# Antibody mutations against a YdaS/YdaT antitoxin

A loop tryptophan, followed by an arginine, marked the binding site on this YdaS/YdaT antitoxin from Stenotrophomonas. All structures and outcomes were computed, with nothing measured in a laboratory.

Target: MDLLTFISDPERKRRLAALTGSSEGYLWQCATGWRNKKPSHTLARKIHLASIEISRSLECEPLSLSAIRPDIWSAEIA

Starting antibody Fv: VH: QVQLQQWGAGLLKPSETLSLTCGVYGESFSDYNWSWVRQPPGKRLEWIGEIDDSGDTDYHPSLKSRVTISLDMSKNQFSLNLTSVTAADTAVYFCARLIFTDNPYLDPWGQGTLVTVSS VL: DIQMTQSPSFVSASVGDRVTITCRASQGIRFILAWYQQKPGKAPKLVIYAASKLQSGVPSRFSGSGSGTEFTLTISSLQPEDFATYYCQHLIRRASFGQGTKLEIK

Here is the predicted structure of the unmutated complex.
Amino acid sequence: MDLLTFISDPERKRRLAALTGSSEGYLWQCATGWRNKKPSHTLARKIHLASIEISRSLECEPLSLSAIRPDIWSAEIA
Amino acid sequence: QVQLQQWGAGLLKPSETLSLTCGVYGESFSDYNWSWVRQPPGKRLEWIGEIDDSGDTDYHPSLKSRVTISLDMSKNQFSLNLTSVTAADTAVYFCARLIFTDNPYLDPWGQGTLVTVSS
Amino acid sequence: DIQMTQSPSFVSASVGDRVTITCRASQGIRFILAWYQQKPGKAPKLVIYAASKLQSGVPSRFSGSGSGTEFTLTISSLQPEDFATYYCQHLIRRASFGQGTKLEIK
């Protein structure tokens, strides 16, 4: 699951914006890399946590930190 | 329903400055980006640049040194200035709204303004 | 920069024909692709967004498909009002347009 796929669902997008305090348009710009936009370290953590809450409520896959900012967090498989 | 109308001088001499204005009717600037696109006669659409509702801009690298896009929030208008024009700048110029709130696309578009740079 | 290449550059077709136009991206753009119709002397009009979603008011004979690097626009039964130039556009990092496909009456 990545940010672009996650917000492609209108309800997940709406909830993610509300829970993180970010606009829907900004989330789309981050998801498409518009003007090289990336969520900040702080916003990436908010997105991650909000996606866990949304995943429980809507029964979907949450966003990992490595999916949001792969340049900051590497995916480690144990 | 949002409508875009555009105006400005359509005939320029080389080295003059192109200046176009786009008025936005039926909606505010909030939550949208505002773009300029041009189309030389018989050629493809070429994205010039955009301005967001906070006044931050981004321009196509090939035009960046000559282009300025500006907002006037009080008049609900945005503008394009392109300096030092040549015959290569002859095109139809369009304003358009860039939507990010659902999926990214340009809608609506202004009616277009033909700008001719004489020799 | 992500380059968009359309094929064919021209289509000559008759009313009632099925027409398919292809757009290819130089890098993956997922589904972040729009199709526009432009008639002479007019502004472009959005037909398809998100590669496959039909814009409100556009006839259902228009459809889009594809993801990643290859995309198609299909008109299932060509009507007289469909003769126009069609442009694809990606919106990854920056907006960029294909060179266009001109659809002419045979």

Numbering ran sequentially along each chain. Antibody residues are labelled VH or VL, and unlabelled residues belong to the target. Each step was compared with the working design, the best one up to that point.

## VL p.Phe31Met

VL Phe31 rested against Leu4, Ser8 and Trp28. In short, the methionine variant was predicted to bind worse, and it was dropped. No reliable complex emerged, suggesting that a flexible chain replaced the flat ring poorly.

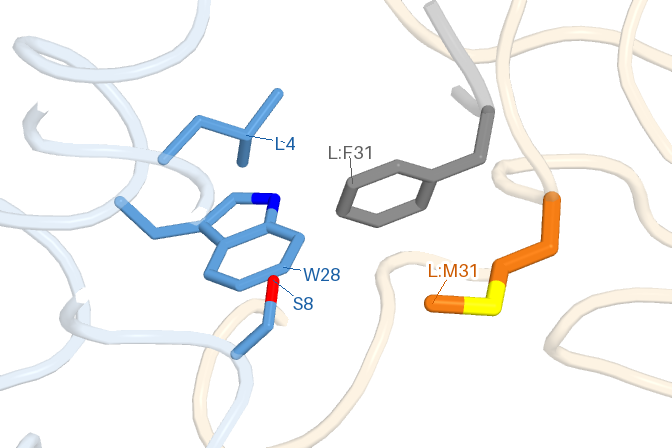
VL p.Phe31Met near Leu4, Ser8 and Trp28, with the old side chain gray, the new orange and target residues blue. The close-ups each come from a single predicted structure, whose polar contacts are dashed; some don't hold up in repeat predictions, and the text doesn't count them.

## VH p.Ile51Ala + p.Phe100Asp

VH Ile51 grazed Arg35, while VH Phe100 contacted Gly25, Trp28, Gln29 and Trp34. The pair sharply lowered predicted affinity and was discarded. The complex could not be modelled confidently. Placing a charge between two tryptophans was plausibly costly, although neither mutation was isolated.

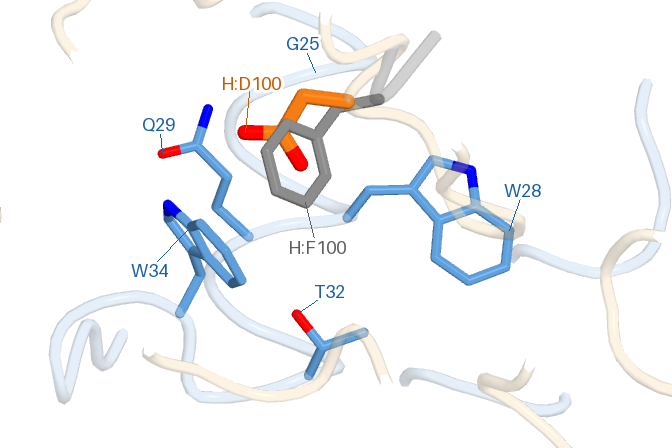
VH p.Phe100Asp overlaid on the earlier pose, near Gly25, Trp28, Gln29 and Trp34.

## VH p.Thr57Pro

VH Thr57 hardly reached Arg35. With proline, computed binding strength grew, and this variant became the working design. The position gained a backbone hydrogen bond to Arg35, perhaps because proline restrained CDR-H2 in a suitable shape.

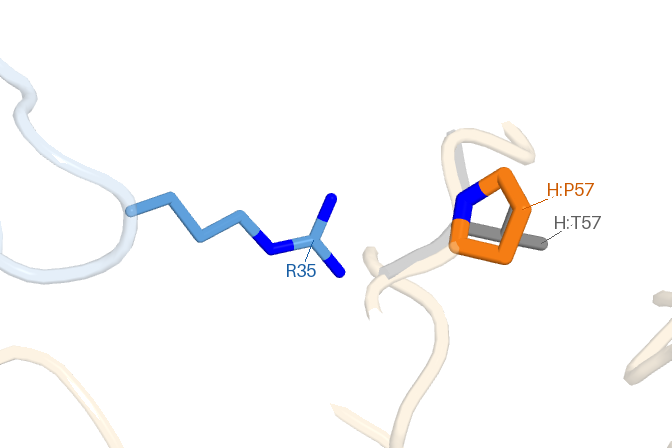
VH p.Thr57Pro beside Arg35.

## VH p.Glu50Ser

VH Glu50 lay against Trp34 and Arg35, hydrogen-bonding to the first and forming a salt bridge with the second. With serine, the target was expected to be held more weakly, so glutamate stayed. Serine scarcely reached either residue. A new VH Asn33 hydrogen bond to Trp34 and a VH Asp52 salt bridge with Lys37 apparently did not compensate.

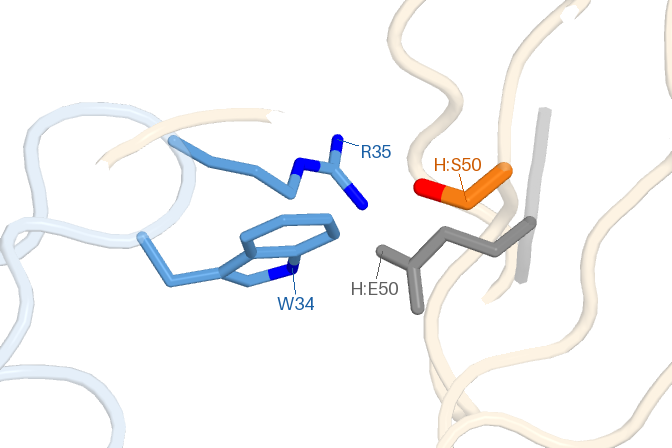
VH p.Glu50Ser beside Trp34 and Arg35.

## VH p.Leu98Val

VH Leu98 packed against Trp34. The predicted result was much worse binding, and valine was rejected. No dependable pose was found; the shorter, β-branched side chain may have failed to reach the indole ring.

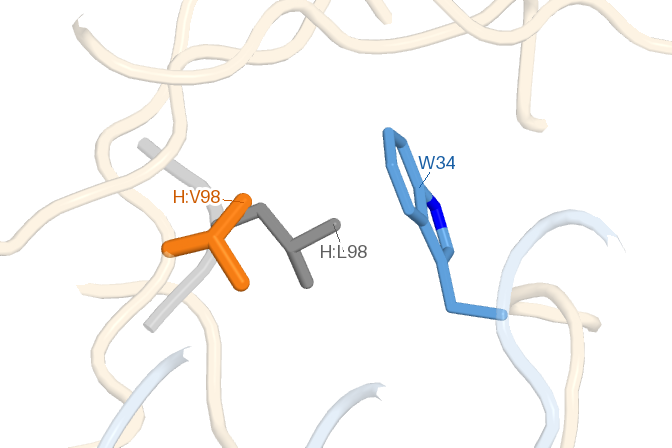
VH p.Leu98Val beside Trp34.

## VH p.Thr101Ser + VL p.Arg30Ser + p.Ile32Val

VH Thr101 made a backbone hydrogen bond to Lys13. VL Arg30 formed a salt bridge with Asp2, hydrogen-bonded to Thr5 and touched Leu4, while VL Ile32 contacted Leu4 and Thr32.

These mutations left predicted affinity about unchanged and were not adopted. Only the links to Asp2 and Thr5 disappeared, suggesting that they were dispensable or that their loss was offset.

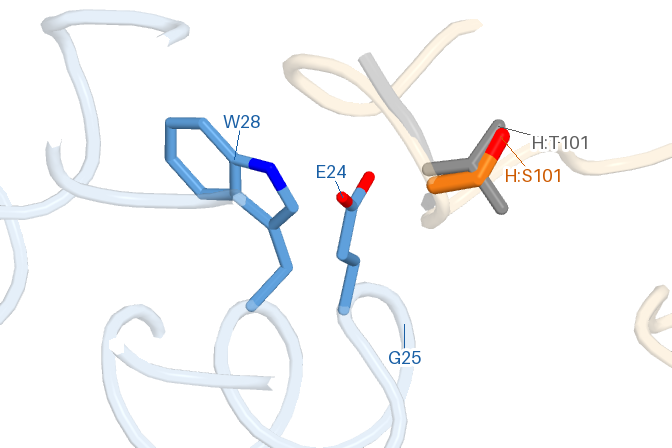
VH p.Thr101Ser near Glu24, Gly25 and Trp28.

## VL p.Arg30Ser + p.Ile92Tyr

VL Arg30 engaged Asp2, Leu4 and Thr5, and VL Ile92 leaned on Thr32. Computed binding strength shrank greatly, and the pair was discarded. No credible complex was obtained. Because VL Ser30 had been tolerated in another combination, the bulky tyrosine was the likelier cause.

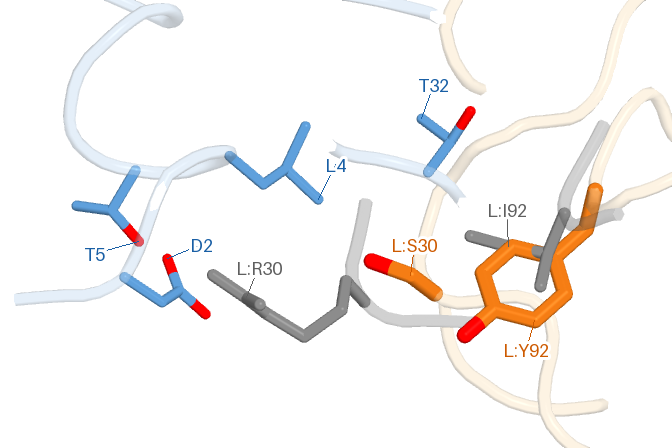
VL p.Arg30Ser + p.Ile92Tyr near Asp2, Leu4, Thr5 and Thr32.

## VH p.Asp58Gly + VL p.Arg94Asn

VH Asp58 lay against Arg35, and VL Arg94 brushed Trp34. The variant was predicted to hold the target more tightly, and both mutations were carried forward. Both new residues made only marginal contact, but VL Ala95 now packed against Trp34. Smaller side chains may have let the target loop settle closer.

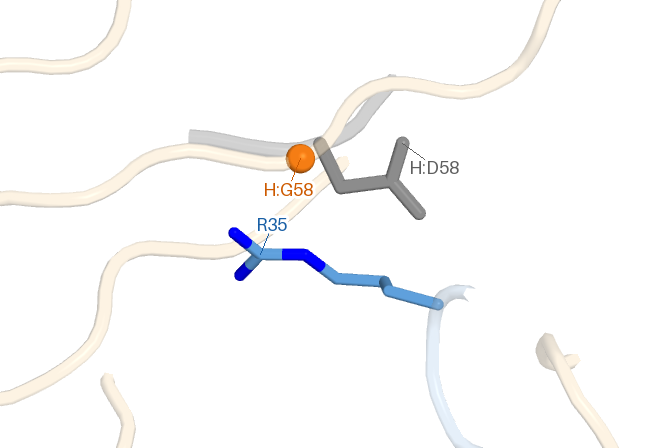
VH p.Asp58Gly beside Arg35.

## VH p.Thr101Tyr + VL p.Ile32Leu + p.Ile92His

The VH Thr101 backbone bonded to Lys13, VL Ile32 touched Leu4, and both VL isoleucines contacted Thr32. Worse binding was the prediction, and the set was dropped.

VH Tyr101 and VL Leu32 preserved their contacts, and VH Phe100 and VH Tyr101 added backbone hydrogen bonds to Trp28. VL His92, however, largely lost Thr32, which possibly outweighed those gains.

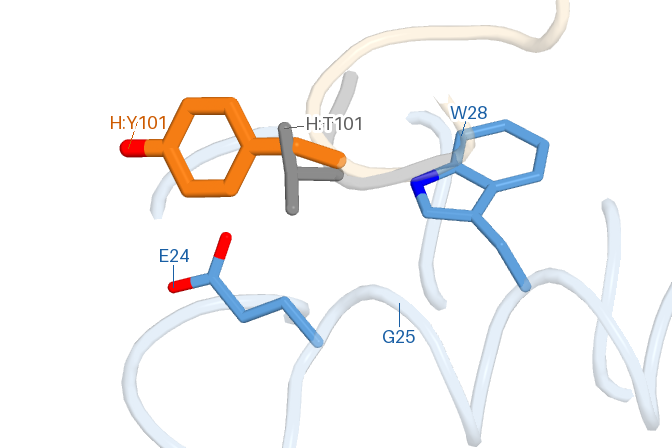
VH p.Thr101Tyr near Glu24, Gly25 and Trp28.

## VH p.Asp102Glu + VL p.Ile92Asn

VH Asp102 formed a salt bridge with Lys13, and VL Ile92 packed against Thr32. The mutations cut modelled affinity steeply and were rejected.

Both contacts faded. VH Glu102 and VH Phe100 gained backbone hydrogen bonds to Trp28, but VH Pro104 and VL Phe31 stopped packing against it. Lost nonpolar contact probably mattered, though neither mutation could be singled out.

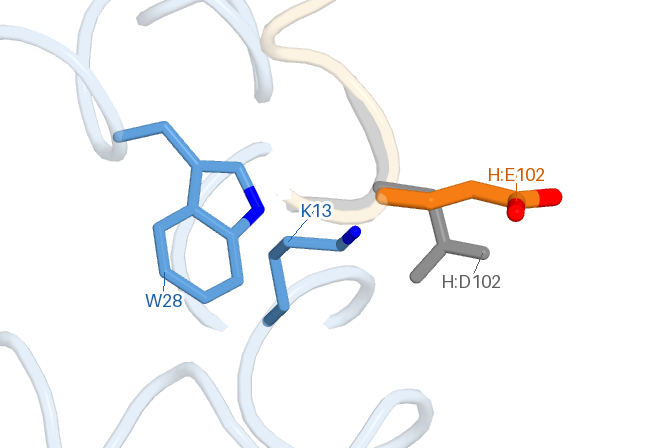
VH p.Asp102Glu near Lys13 and Trp28.

## VH p.Asn103Gly

VH Asn103 rested on Trp28. With glycine, predicted binding strength rose, giving a new working design. Glycine hardly contacted Trp28, but VH Thr101 now reached Glu24. Removing the polar side chain may have allowed CDR-H3 to fit better.

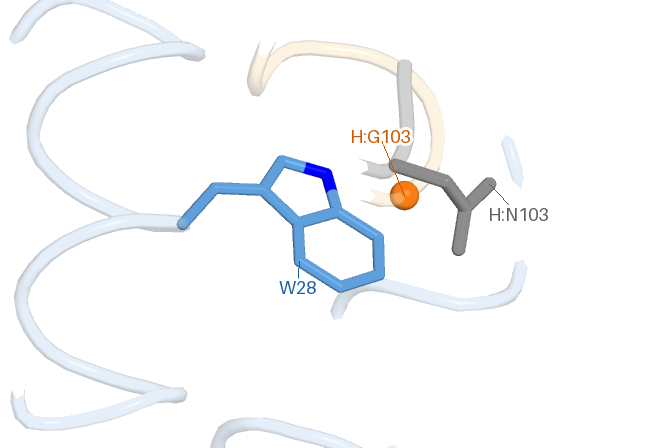
VH p.Asn103Gly beside Trp28.

## VL p.Arg30Tyr

VL Arg30 still engaged Asp2, Leu4 and Thr5. Tyrosine was expected to hold the target far more weakly and was not kept. It retained only Leu4, and VH Thr101 lost Glu24. Serine had shed the same polar links without a net penalty, alongside other mutations, so the ring's bulk may have contributed.

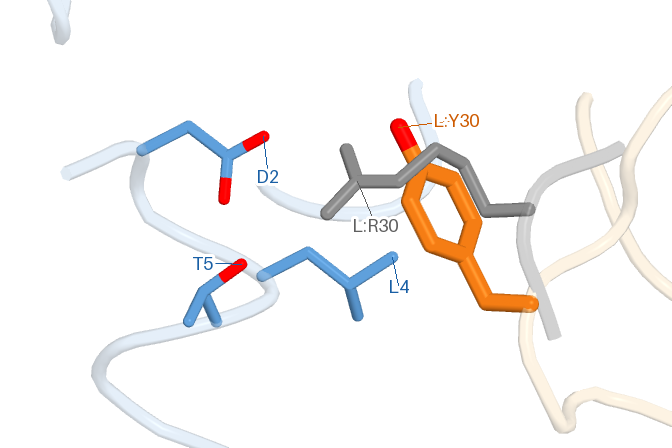
VL p.Arg30Tyr near Asp2, Leu4 and Thr5.

## VH p.Asp102Arg + p.Gly103Pro + VL p.Ile32Val

By this step, VH Asp102 only skimmed Lys13 and Trp28, and VH Gly103 skimmed Trp28. VL Ile32 contacted Leu4 and Thr32. Better binding was predicted, and all three mutations were adopted.

VH Pro103 packed against Trp28, VH Arg102 remained peripheral, VL Val32 kept only Thr32, and VH Thr101 lost Glu24. Proline against an indole ring was a plausible benefit, but its share was not isolated.

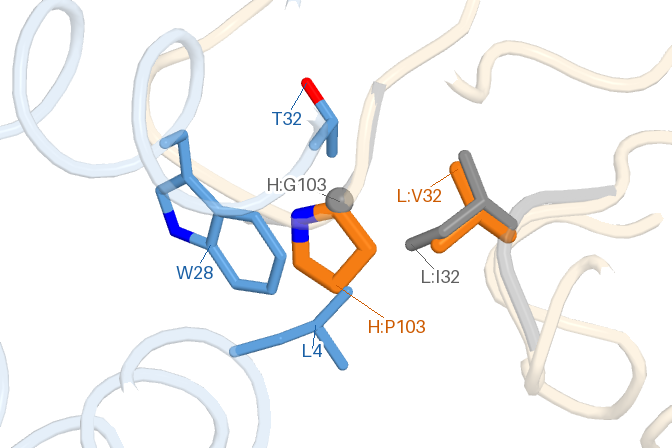
VL p.Ile32Val + VH p.Gly103Pro near Leu4, Trp28 and Thr32.

## VH p.Gly58Trp + p.Leu98Met

VH Gly58 grazed Arg35, and VH Leu98 lay against Trp34. The pair reduced computed affinity and was set aside.

VH Met98 kept Trp34, VH Trp58 contacted Trp34 and Arg35, and VH Glu50 gained packing against Arg35. However, the bonds from VH Pro57 to Arg35 and VH Asp52 to Lys37 vanished, suggesting that added bulk displaced CDR-H2.

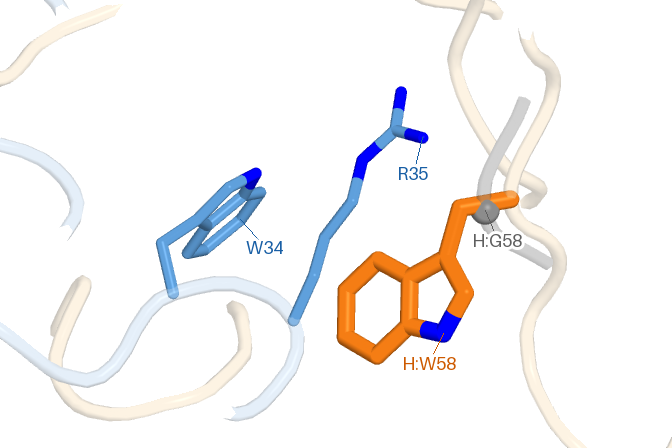
VH p.Gly58Trp beside Trp34 and Arg35.

## VH p.Phe100Leu

VH Phe100 spanned Gly25, Trp28, Gln29 and Trp34. With leucine, predicted binding strength fell markedly, so phenylalanine stayed. Leucine reached only Gln29 and Trp34. VH Thr101 picked up Gly25, but VH Asp52 lost its Lys37 salt bridge. Hydrophobicity alone was apparently insufficient to bridge both tryptophans.

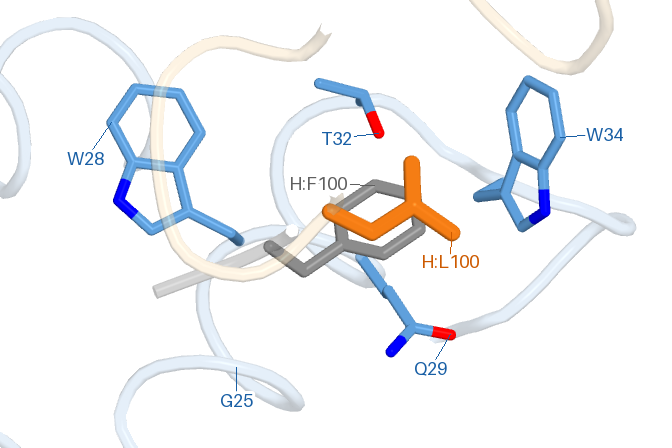
VH p.Phe100Leu near Gly25, Trp28, Gln29 and Trp34.

## Final design and target preferences

The best design carried VH p.Thr57Pro + p.Asp58Gly + p.Asp102Arg + p.Asn103Pro and VL p.Ile32Val + p.Arg94Asn. Its interface was modelled confidently, and its predicted binding far exceeded that of the starting antibody.

Final sequence: VH: QVQLQQWGAGLLKPSETLSLTCGVYGESFSDYNWSWVRQPPGKRLEWIGEIDDSGDPGYHPSLKSRVTISLDMSKNQFSLNLTSVTAADTAVYFCARLIFTRPPYLDPWGQGTLVTVSS VL: DIQMTQSPSFVSASVGDRVTITCRASQGIRFVLAWYQQKPGKAPKLVIYAASKLQSGVPSRFSGSGSGTEFTLTISSLQPEDFATYYCQHLIRNASFGQGTKLEIK

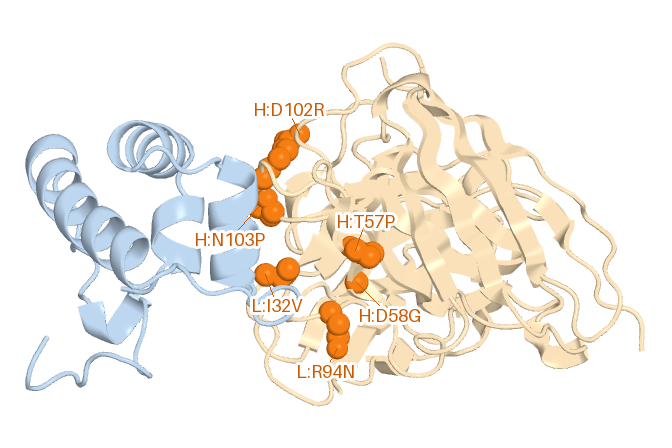
The final complex, with the target pale blue, the antibody pale orange and changed side chains as orange spheres.

The predictions favored nonpolar packing around the two tryptophans: aromatic VH Phe100 across both, VH Leu98 against Trp34, and VL Phe31 against Trp28, joined there by VH Pro103. At Arg35, they favored acidic VH Glu50 and a backbone bond from VH Pro57, with a small residue at VH 58. Aliphatic side chains at VL 32 and VL 92 suited Thr32, although that evidence came only from combined mutations.

The predictions disfavored shortening VH Glu50 or VH Leu98, removing either phenylalanine ring, placing tyrosine at VL 30, and combinations that replaced VL Ile92. Extra hydrogen bonds did not rescue variants that gave up nonpolar packing.